Student: The target is the DUF2358 domain-containing protein from Vibrio viridaestus.

Target sequence: MVIFPLQGRQISSELCHELSEFLTANKGMFEQRLIPDFSHIDHMAHNVNGITVDAVEYIKDQRYRLKYHCDWELFRGCSDIQSSGVERDSVTFTLKTDGQIDIRFIDSTDHDTCNEF

Starting nanobody: QVQLQESGGGLVQAGGSLRLSCAASGNTSGIKQYGWYRQAPGKEREFVAGIIGGTTYYADSVKGRFTISRDNAKNTVYLQMNSLKPEDTAVYYCAAVDALTQELYWGQGTQVTVSS

Predicted starting complex, target first:
């Protein structure tokens, strides 16, 4: 949740660039809920630098898509193994007429194909 | 739990000034954003001003007239309203966002009435 200064403007694709800048500047409000644990890579892998906002896309009505990536690093204590990478993902959010941005954290992290029952 | 209590509303003549206060109590450690909203009779609630970290945001209709500020030691947010107009008449609400829990809290509101 973060609140955008909509300022009476209509909700449309014209807001996408400004929303991208606003969410980038204020990522501390929500980014921890978007960063995965990276266990599918390695239990020692960890996020660096939070998220990076790549784009905001308009879907329809009050709905947008936030595209982002997470950098991760993996270190071994002896410095023999260093790895890093990027995990790309997206999440939808709703922008209300009062400026409330409600991020749908479940949609972008839904991993339906689990090997467990 | 967070409780927000607004104060400082009242009746003022056009061109006058008011200062609203919003005192936050409870577990405020995760609160990273505060805002002021207003709702006039028969209208939807609208954004007035917000503060995230040290950055302030204003609705175009209030820029240059209203100033949001925060006193972290007192867990209090202020709205200084200058050059008030009859169209500023509304119930003013304080809001707070907890970044850790993603919860939004609202105050009960304070009435501001600007007479012509």
């Amino acid at each position: 949740m973060v609140i955008f200064p909509l300022q009476g403007r209509q909700i449309s694709s014209e807001l996408c660039h400004e929303l991208s800048e606003f969410l980038t500047a204020n990522k501390g409000m929500f980014e921890q809920r978007l960063i995965p644990d990276f266990s599918h890579i390695d239990h020692m892998a960890h996020n660096v630098n939070g998220i990076t906002v790549d784009a905001v896309e308009y879907i329809k009505d009050q709905r947008y898509r936030l595209k982002y990536h997470c950098d991760w690093e993996l270190f071994r204590g002896c410095s023999d193994i260093q790895s890093s990478g990027v995990e790309r993902d997206s999440v939808t959010f709703t922008l209300k007429t009062d400026g409330q941005i409600d991020i749908r954290f479940i949609d972008s992290t839904d991993h339906d194909t689990c090997n467990e029952f | 739990q967070v409780q927000l209590q607004e104060s400082g509303g009242g009746l003022v003549q056009a061109g006058g000034s008011l200062r609203l206060s919003c005192a936050a109590s409870g577990n405020t450690s995760g609160i990273k954003q505060y805002g002021w909203y207003r709702q006039a009779p028969g209208k939807e609630r609208e954004f007035v001003a917000g503060i995230i970290g040290g950055t302030t945001y204003y609705a175009d209709s209030v820029k240059g007239r209203f100033t949001i500020s925060r006193d972290n030691a007192k867990n209090t947010v202020y709205l200084q309203m200058n050059s008030l107009k009859p169209e500023d008449t509304a119930v003013y609400y304080c809001a707070a966002v907890d970044a850790l829990t993603q919860e939004l809290y609202w105050g009960q509101g304070t009435q501001v009435t600007v007479s012509s």

Tutor: All structures and binding outcomes here are computed rather than measured.

Student: Numbering each chain sequentially, what does Q33A/Y58K do to the nanobody?

Tutor: Predicted affinity falls sharply. In the starting design, Q33 in CDR1 hydrogen-bonds to the backbone of target I3 and rests against target I3 and M29, while Y58 in CDR2 only grazes target Q7. The variant has no reliable binding position. Alanine cannot supply that hydrogen bond, which is a plausible cause, but the two mutations are not separated.

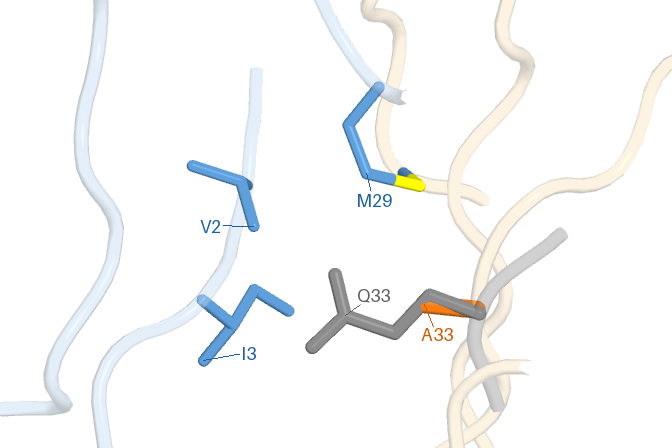
Q33A overlaid on the starting pose, with the old side chain gray, the new one orange and target V2, I3 and M29 blue. Each close-up shows one of several predicted models, with close polar atoms joined by dashes; the description keeps to bonds found in a majority of the models.

Student: What about I52V/L104S?

Tutor: It ranks far lower than the starting design, which remains the current lead. I52 in CDR2 sits against target F22, N26 and M29, and L104 in CDR3 against target Q100. Both mutations remove nonpolar bulk, so either could loosen the packing. The new contacts cannot be modelled with confidence.

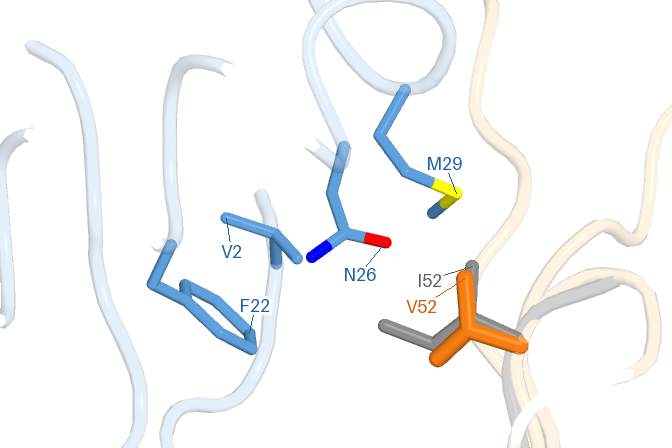
I52V overlaid on the lead's pose, near target F22, N26 and M29.

Student: And A99S?

Tutor: It is predicted to destabilize the complex greatly. A99 in CDR3 lies against target M29, and with serine no convincing arrangement emerges. Serine is only a little larger, so the likely cost is placing a polar hydroxyl against a greasy methionine.

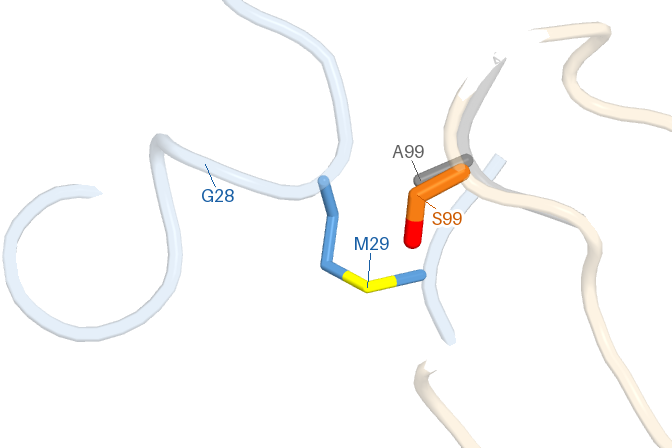
A99S on the lead's pose, beside target G28 and M29.

Student: How does K32F/Q102L fare?

Tutor: The modelled interaction gets much weaker. K32 in CDR1 leans on target M29. Q102 in CDR3 hydrogen-bonds to the backbones of target M1 and M29 and fits against target M1 and F105. Leucine has no amide for those bonds, and phenylalanine replaces a flexible chain with a rigid ring. The variant's placement is uncertain, and either mutation could be responsible.

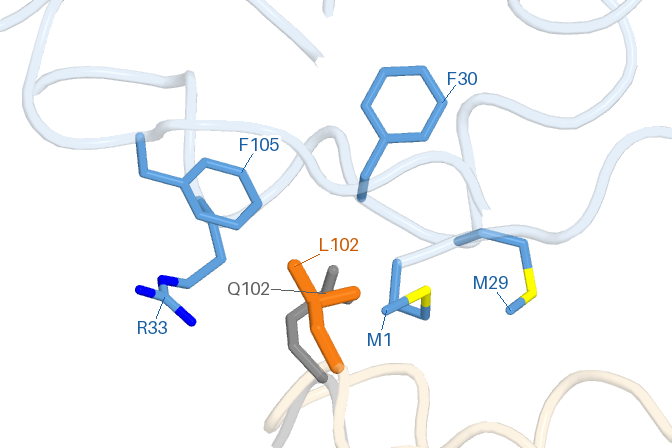
Q102L on the lead's pose, among target M1, M29 and F105.

Student: What does Q102Y do?

Tutor: It is computed to be strongly unfavorable, with no trustworthy pose. This isolates binder position 102. Tyrosine can form hydrogen bonds, but its bulky ring and distant hydroxyl probably cannot reproduce the way glutamine bridges the target's backbone at M1 and M29.

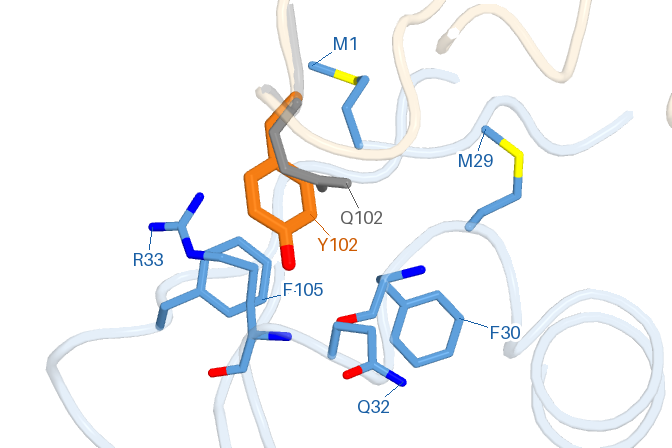
Q102Y superimposed on the lead's pose, with target M1, M29, F30 and F105.

Student: What happens with V97M/A99F?

Tutor: Predicted affinity drops steeply. V97 in CDR3 nestles among target M1, I3 and M29, and A99 meets that same M29. Both replacements are hydrophobic but larger, so crowding is a reasonable guess, though there is no dependable structure to confirm it.

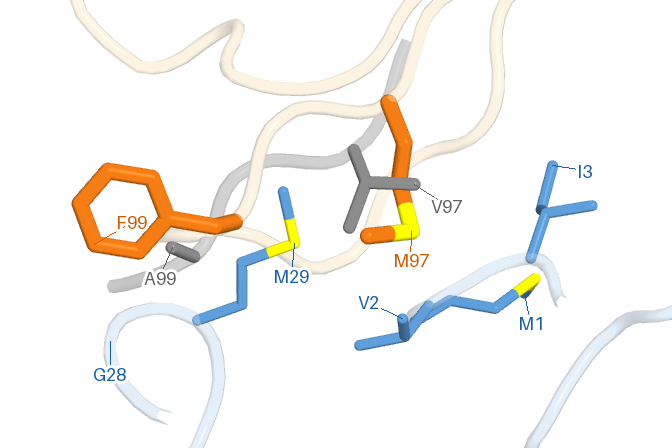
V97M/A99F with target M1, I3 and M29.

Student: And Q33Y?

Tutor: This variant ranks far below the current lead and cannot be placed confidently. Glutamine's slim amide reaches the backbone of target I3, and a ring presumably cannot do so in the same space. A need for that bond would also fit the variant containing Q33A.

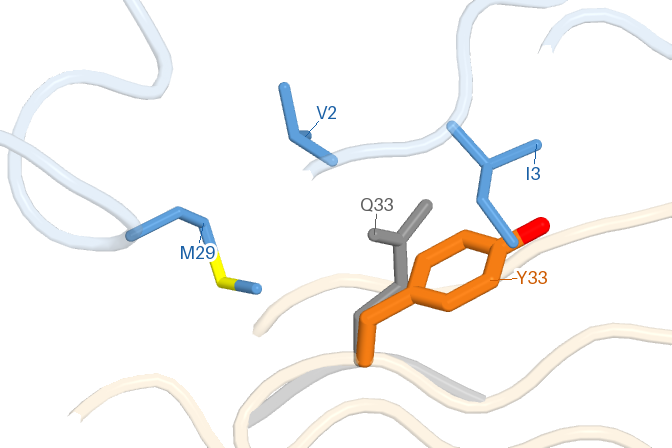
Q33Y on the lead's pose, next to target V2, I3 and M29.

Student: How about Y58H/L104K?

Tutor: The pair is predicted to be severely destabilizing. Binder Y58 only brushes target Q7, whereas L104 lies against target Q100, and the new side chains have no reliable placement. Both variants that make position 104 polar do poorly, suggesting that leucine matters, but each carries another mutation.

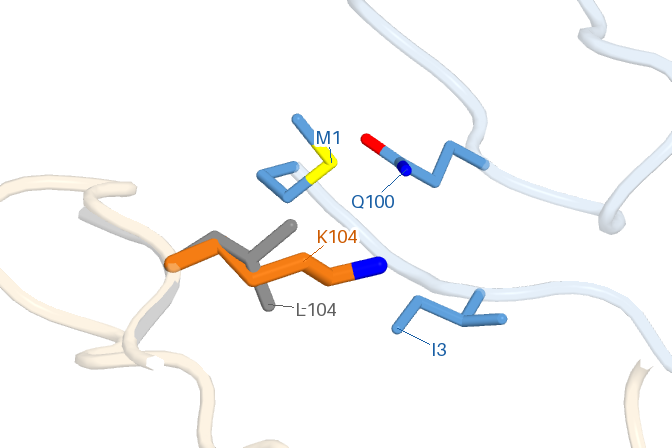
L104K overlaid on the lead's pose, with target M1, I3 and Q100.

Student: What does A59L/L100K give?

Tutor: Predicted affinity rises, and this variant becomes the current lead. In CDR2, L59 skims target Q7, much as alanine does. In CDR3, L100 has no consistent partner, while K100 lightly touches target R33. These faint contacts do not explain the gain, especially as lysine and arginine are both positive, and neither mutation can take the credit alone.

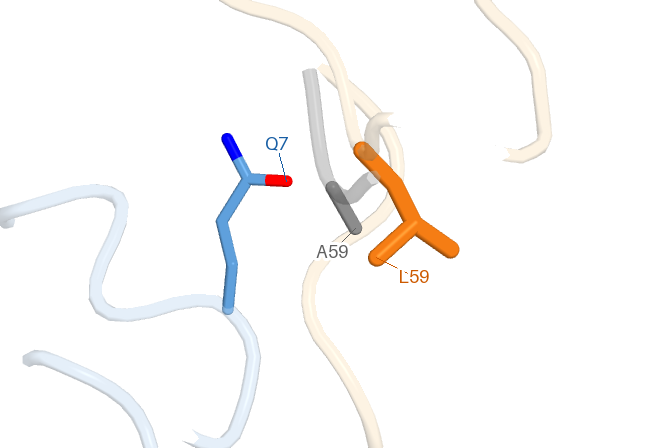
A59L beside target Q7.

Student: On that background, what does V97A do?

Tutor: The modelled interaction becomes far weaker. Valine contacts target M1, I3 and M29, while the alanine variant has no well-defined pose. Removing two methyl groups probably leaves a gap in that hydrophobic cluster.

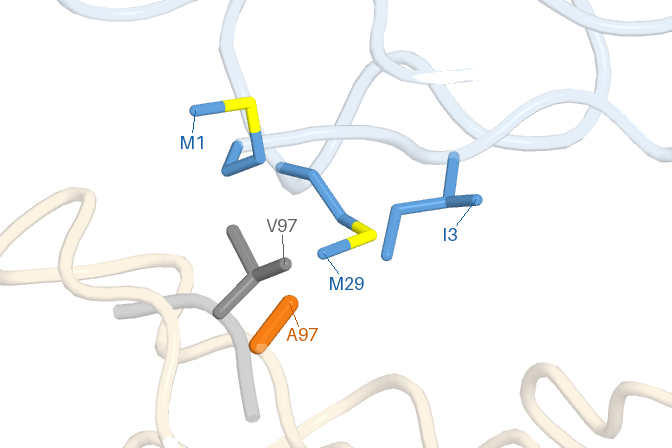
V97A with target M1, I3 and M29.

Student: And K32R?

Tutor: It ranks much lower than the current lead. Binder K32 rests on target M29, and arginine leaves the complex poorly defined. Since the charge is preserved, the broader guanidinium tip may be the problem, but the contacts do not settle it.

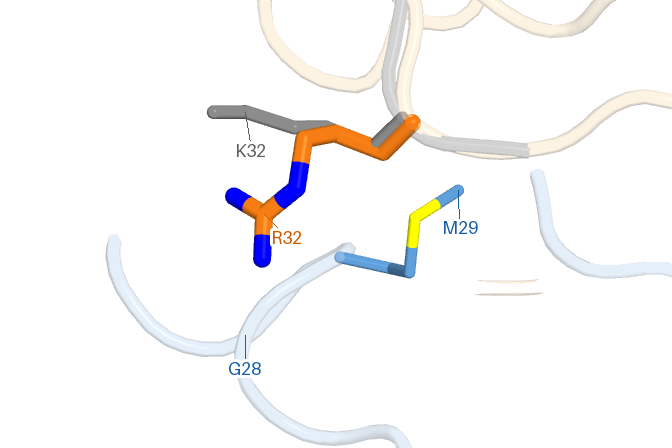
K32R near target G28 and M29.

Student: What about L59Y/V97I?

Tutor: That combination is computed to be highly unfavorable, and its contacts are uncertain. Binder L59 hardly reaches target Q7, while V97 fits among target M1, I3 and M29. Even an extra methyl group might overfill that spot, although the tyrosine could also be responsible.

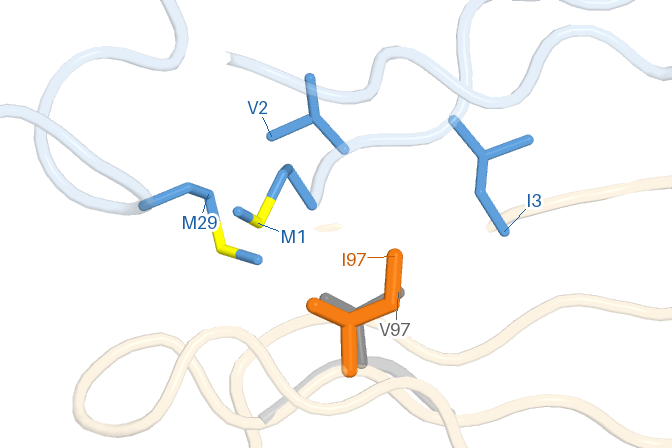
V97I among target M1, V2, I3 and M29.

Student: How does L59E compare?

Tutor: Predicted affinity falls a long way, and no credible pose remains. Leucine's glancing contact with target Q7 does not account for so large an effect. A negative charge may be poorly tolerated here, or may disturb the nanobody's own loop.

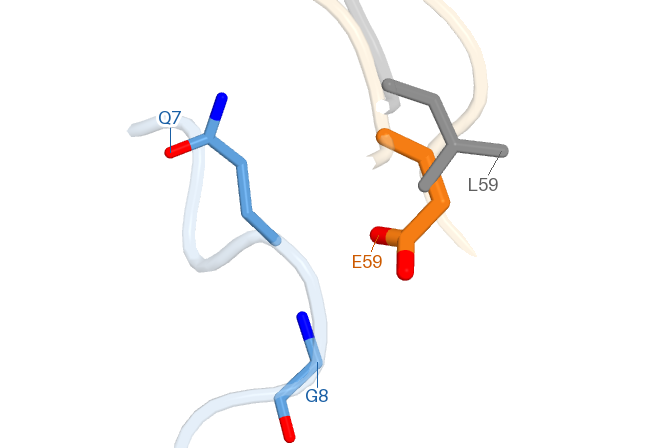
L59E beside target Q7 and G8.

Student: What happens with Y57E/T101M?

Tutor: It is predicted to destabilize the complex heavily. Y57 in CDR2 lies against target P5 and F22, and T101 in CDR3 just reaches target R33. The variant's geometry is unresolved. Proline and phenylalanine suit an aromatic partner better than a carboxylate, so Y57E is the likelier cause, though it is not isolated.

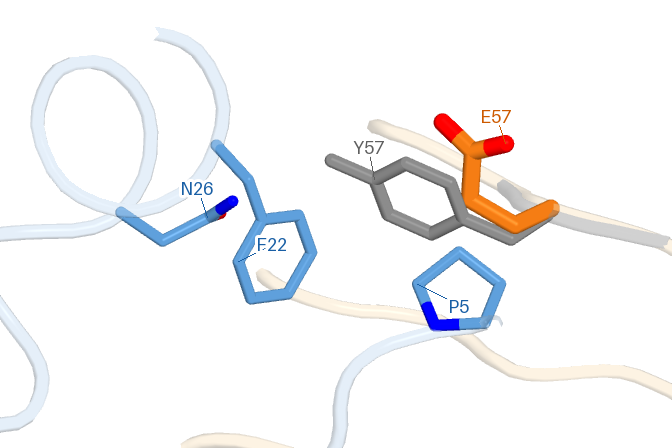
Y57E on the lead's pose, with target P5, F22 and N26.

Student: And Y58V?

Tutor: The modelled interaction gets stronger, so Y58V joins A59L/L100K in the current lead. Binder residue 58 has a backbone hydrogen bond with target Q7 both before and after the mutation, so the contacts offer no explanation. Perhaps the branched valine supports the local backbone shape better.

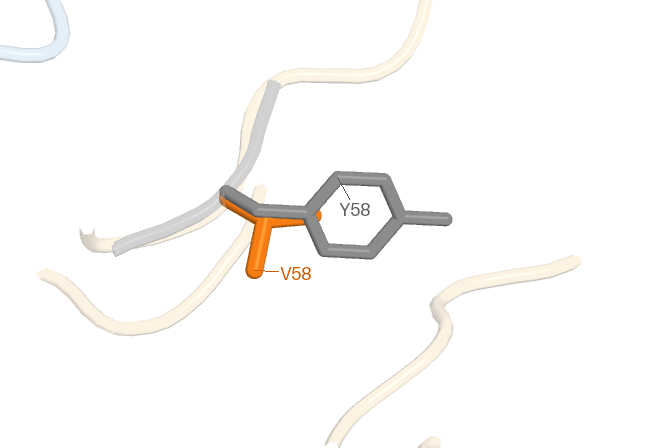
Y58V, with no target residue close enough to be drawn.

Student: What does V97A/Q102L do?

Tutor: It ranks far lower than the current lead, with no reliable binding mode. The mutations shrink the side chain facing target M1, I3 and M29 and remove the amide that bonds to the target's backbone. V97A alone is computed to be very unfavorable in the previous lead, so this says little about Q102L.

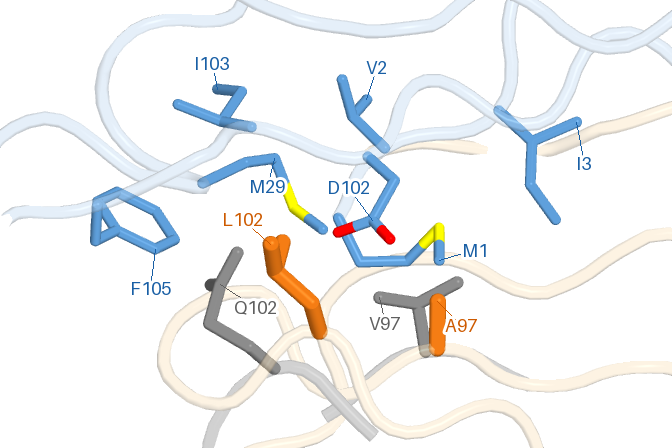
V97A/Q102L overlaid on the lead's pose, with target M1, I3, M29 and F105.

Student: How does Y57Q/A99Y fare?

Tutor: The modelled interaction gets much weaker. Binder Y57 covers target P5 and F22 and hydrogen-bonds to target N26, while A99 sits against target M29. The variant cannot be positioned reliably. Glutamine gives up the aromatic surface and tyrosine may crowd the methionine, so either mutation could be at fault.

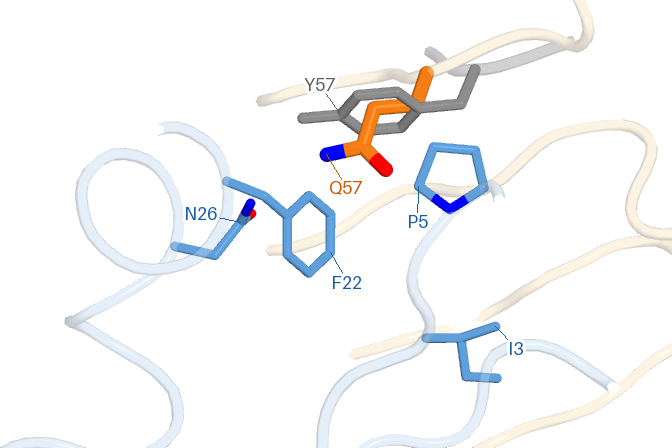
Y57Q with target P5, F22 and N26.

Student: What about Q102L by itself?

Tutor: Predicted affinity falls sharply, and the pose becomes uncertain. Leucine is about glutamine's size but cannot hydrogen-bond to the backbone of target M1 or M29. Together with Q102Y, this suggests that the site needs a well-placed amide as well as packing.

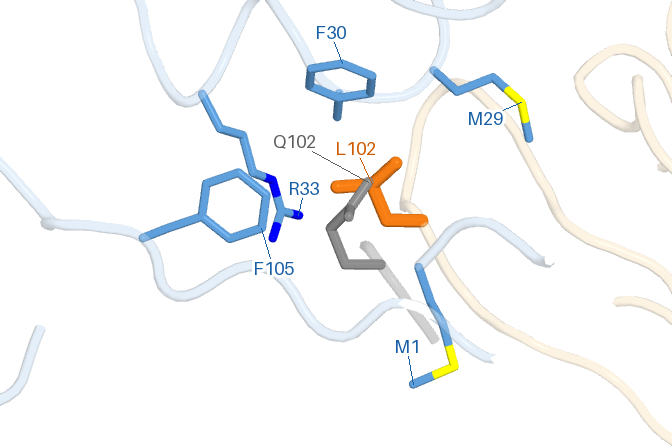
Q102L among target M1, M29, F30 and F105.

Student: And L59A/V97A?

Tutor: It is computed to be strongly unfavorable. In the current lead, binder L59 rests against target Q7, and V97 against target M1, I3 and M29. With both trimmed to alanine, no dependable pose emerges. Given its earlier result, V97A could account for the loss, leaving the effect of L59A unknown.

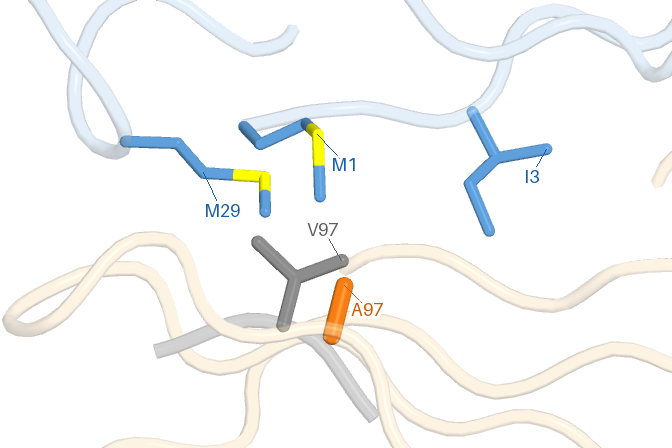
V97A near target M1, I3 and M29.

Student: Which design ranks highest overall?

Tutor: The one carrying Y58V/A59L/L100K. It ranks far higher than the starting design, and its interface is predicted with moderate confidence.

Final nanobody: QVQLQESGGGLVQAGGSLRLSCAASGNTSGIKQYGWYRQAPGKEREFVAGIIGGTTYVLDSVKGRFTISRDNAKNTVYLQMNSLKPEDTAVYYCAAVDAKTQELYWGQGTQVTVSS

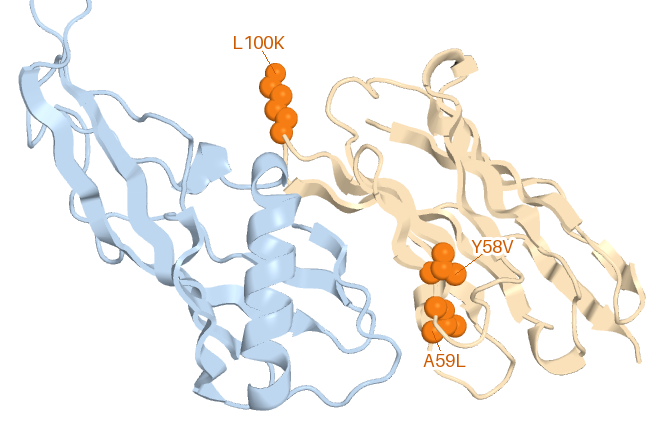
The whole final complex, with the target pale blue, the binder pale orange and the side chains of Y58V/A59L/L100K as orange spheres.

Student: What does this target want from a binder?

Tutor: The predictions favor a close fit around target M1, I3 and M29. On the binder, that means valine at 97, a small nonpolar alanine at 99, and glutamines at 33 and 102 whose amides reach the target's backbone. Single mutations support each of these four choices.

They also favor keeping binder I52 and the aromatic Y57 against target F22 and N26, and binder L104 against target Q100, though these are only changed in pairs. In the framework, Y37 contacts target I3 and D98, R45 forms a salt bridge with target D98, and F47 lies on target P5, but no variant tests them.

The predicted gains come at the margins, with binder V58 and L59 near target Q7 and binder K100 near target R33. The predictions argue against shrinking binder position 97, adding a hydroxyl at 99, or replacing either glutamine with a ring or a purely nonpolar side chain. They also disfavor arginine at 32, glutamate at 59 and, less certainly, extra bulk at 97 or 99.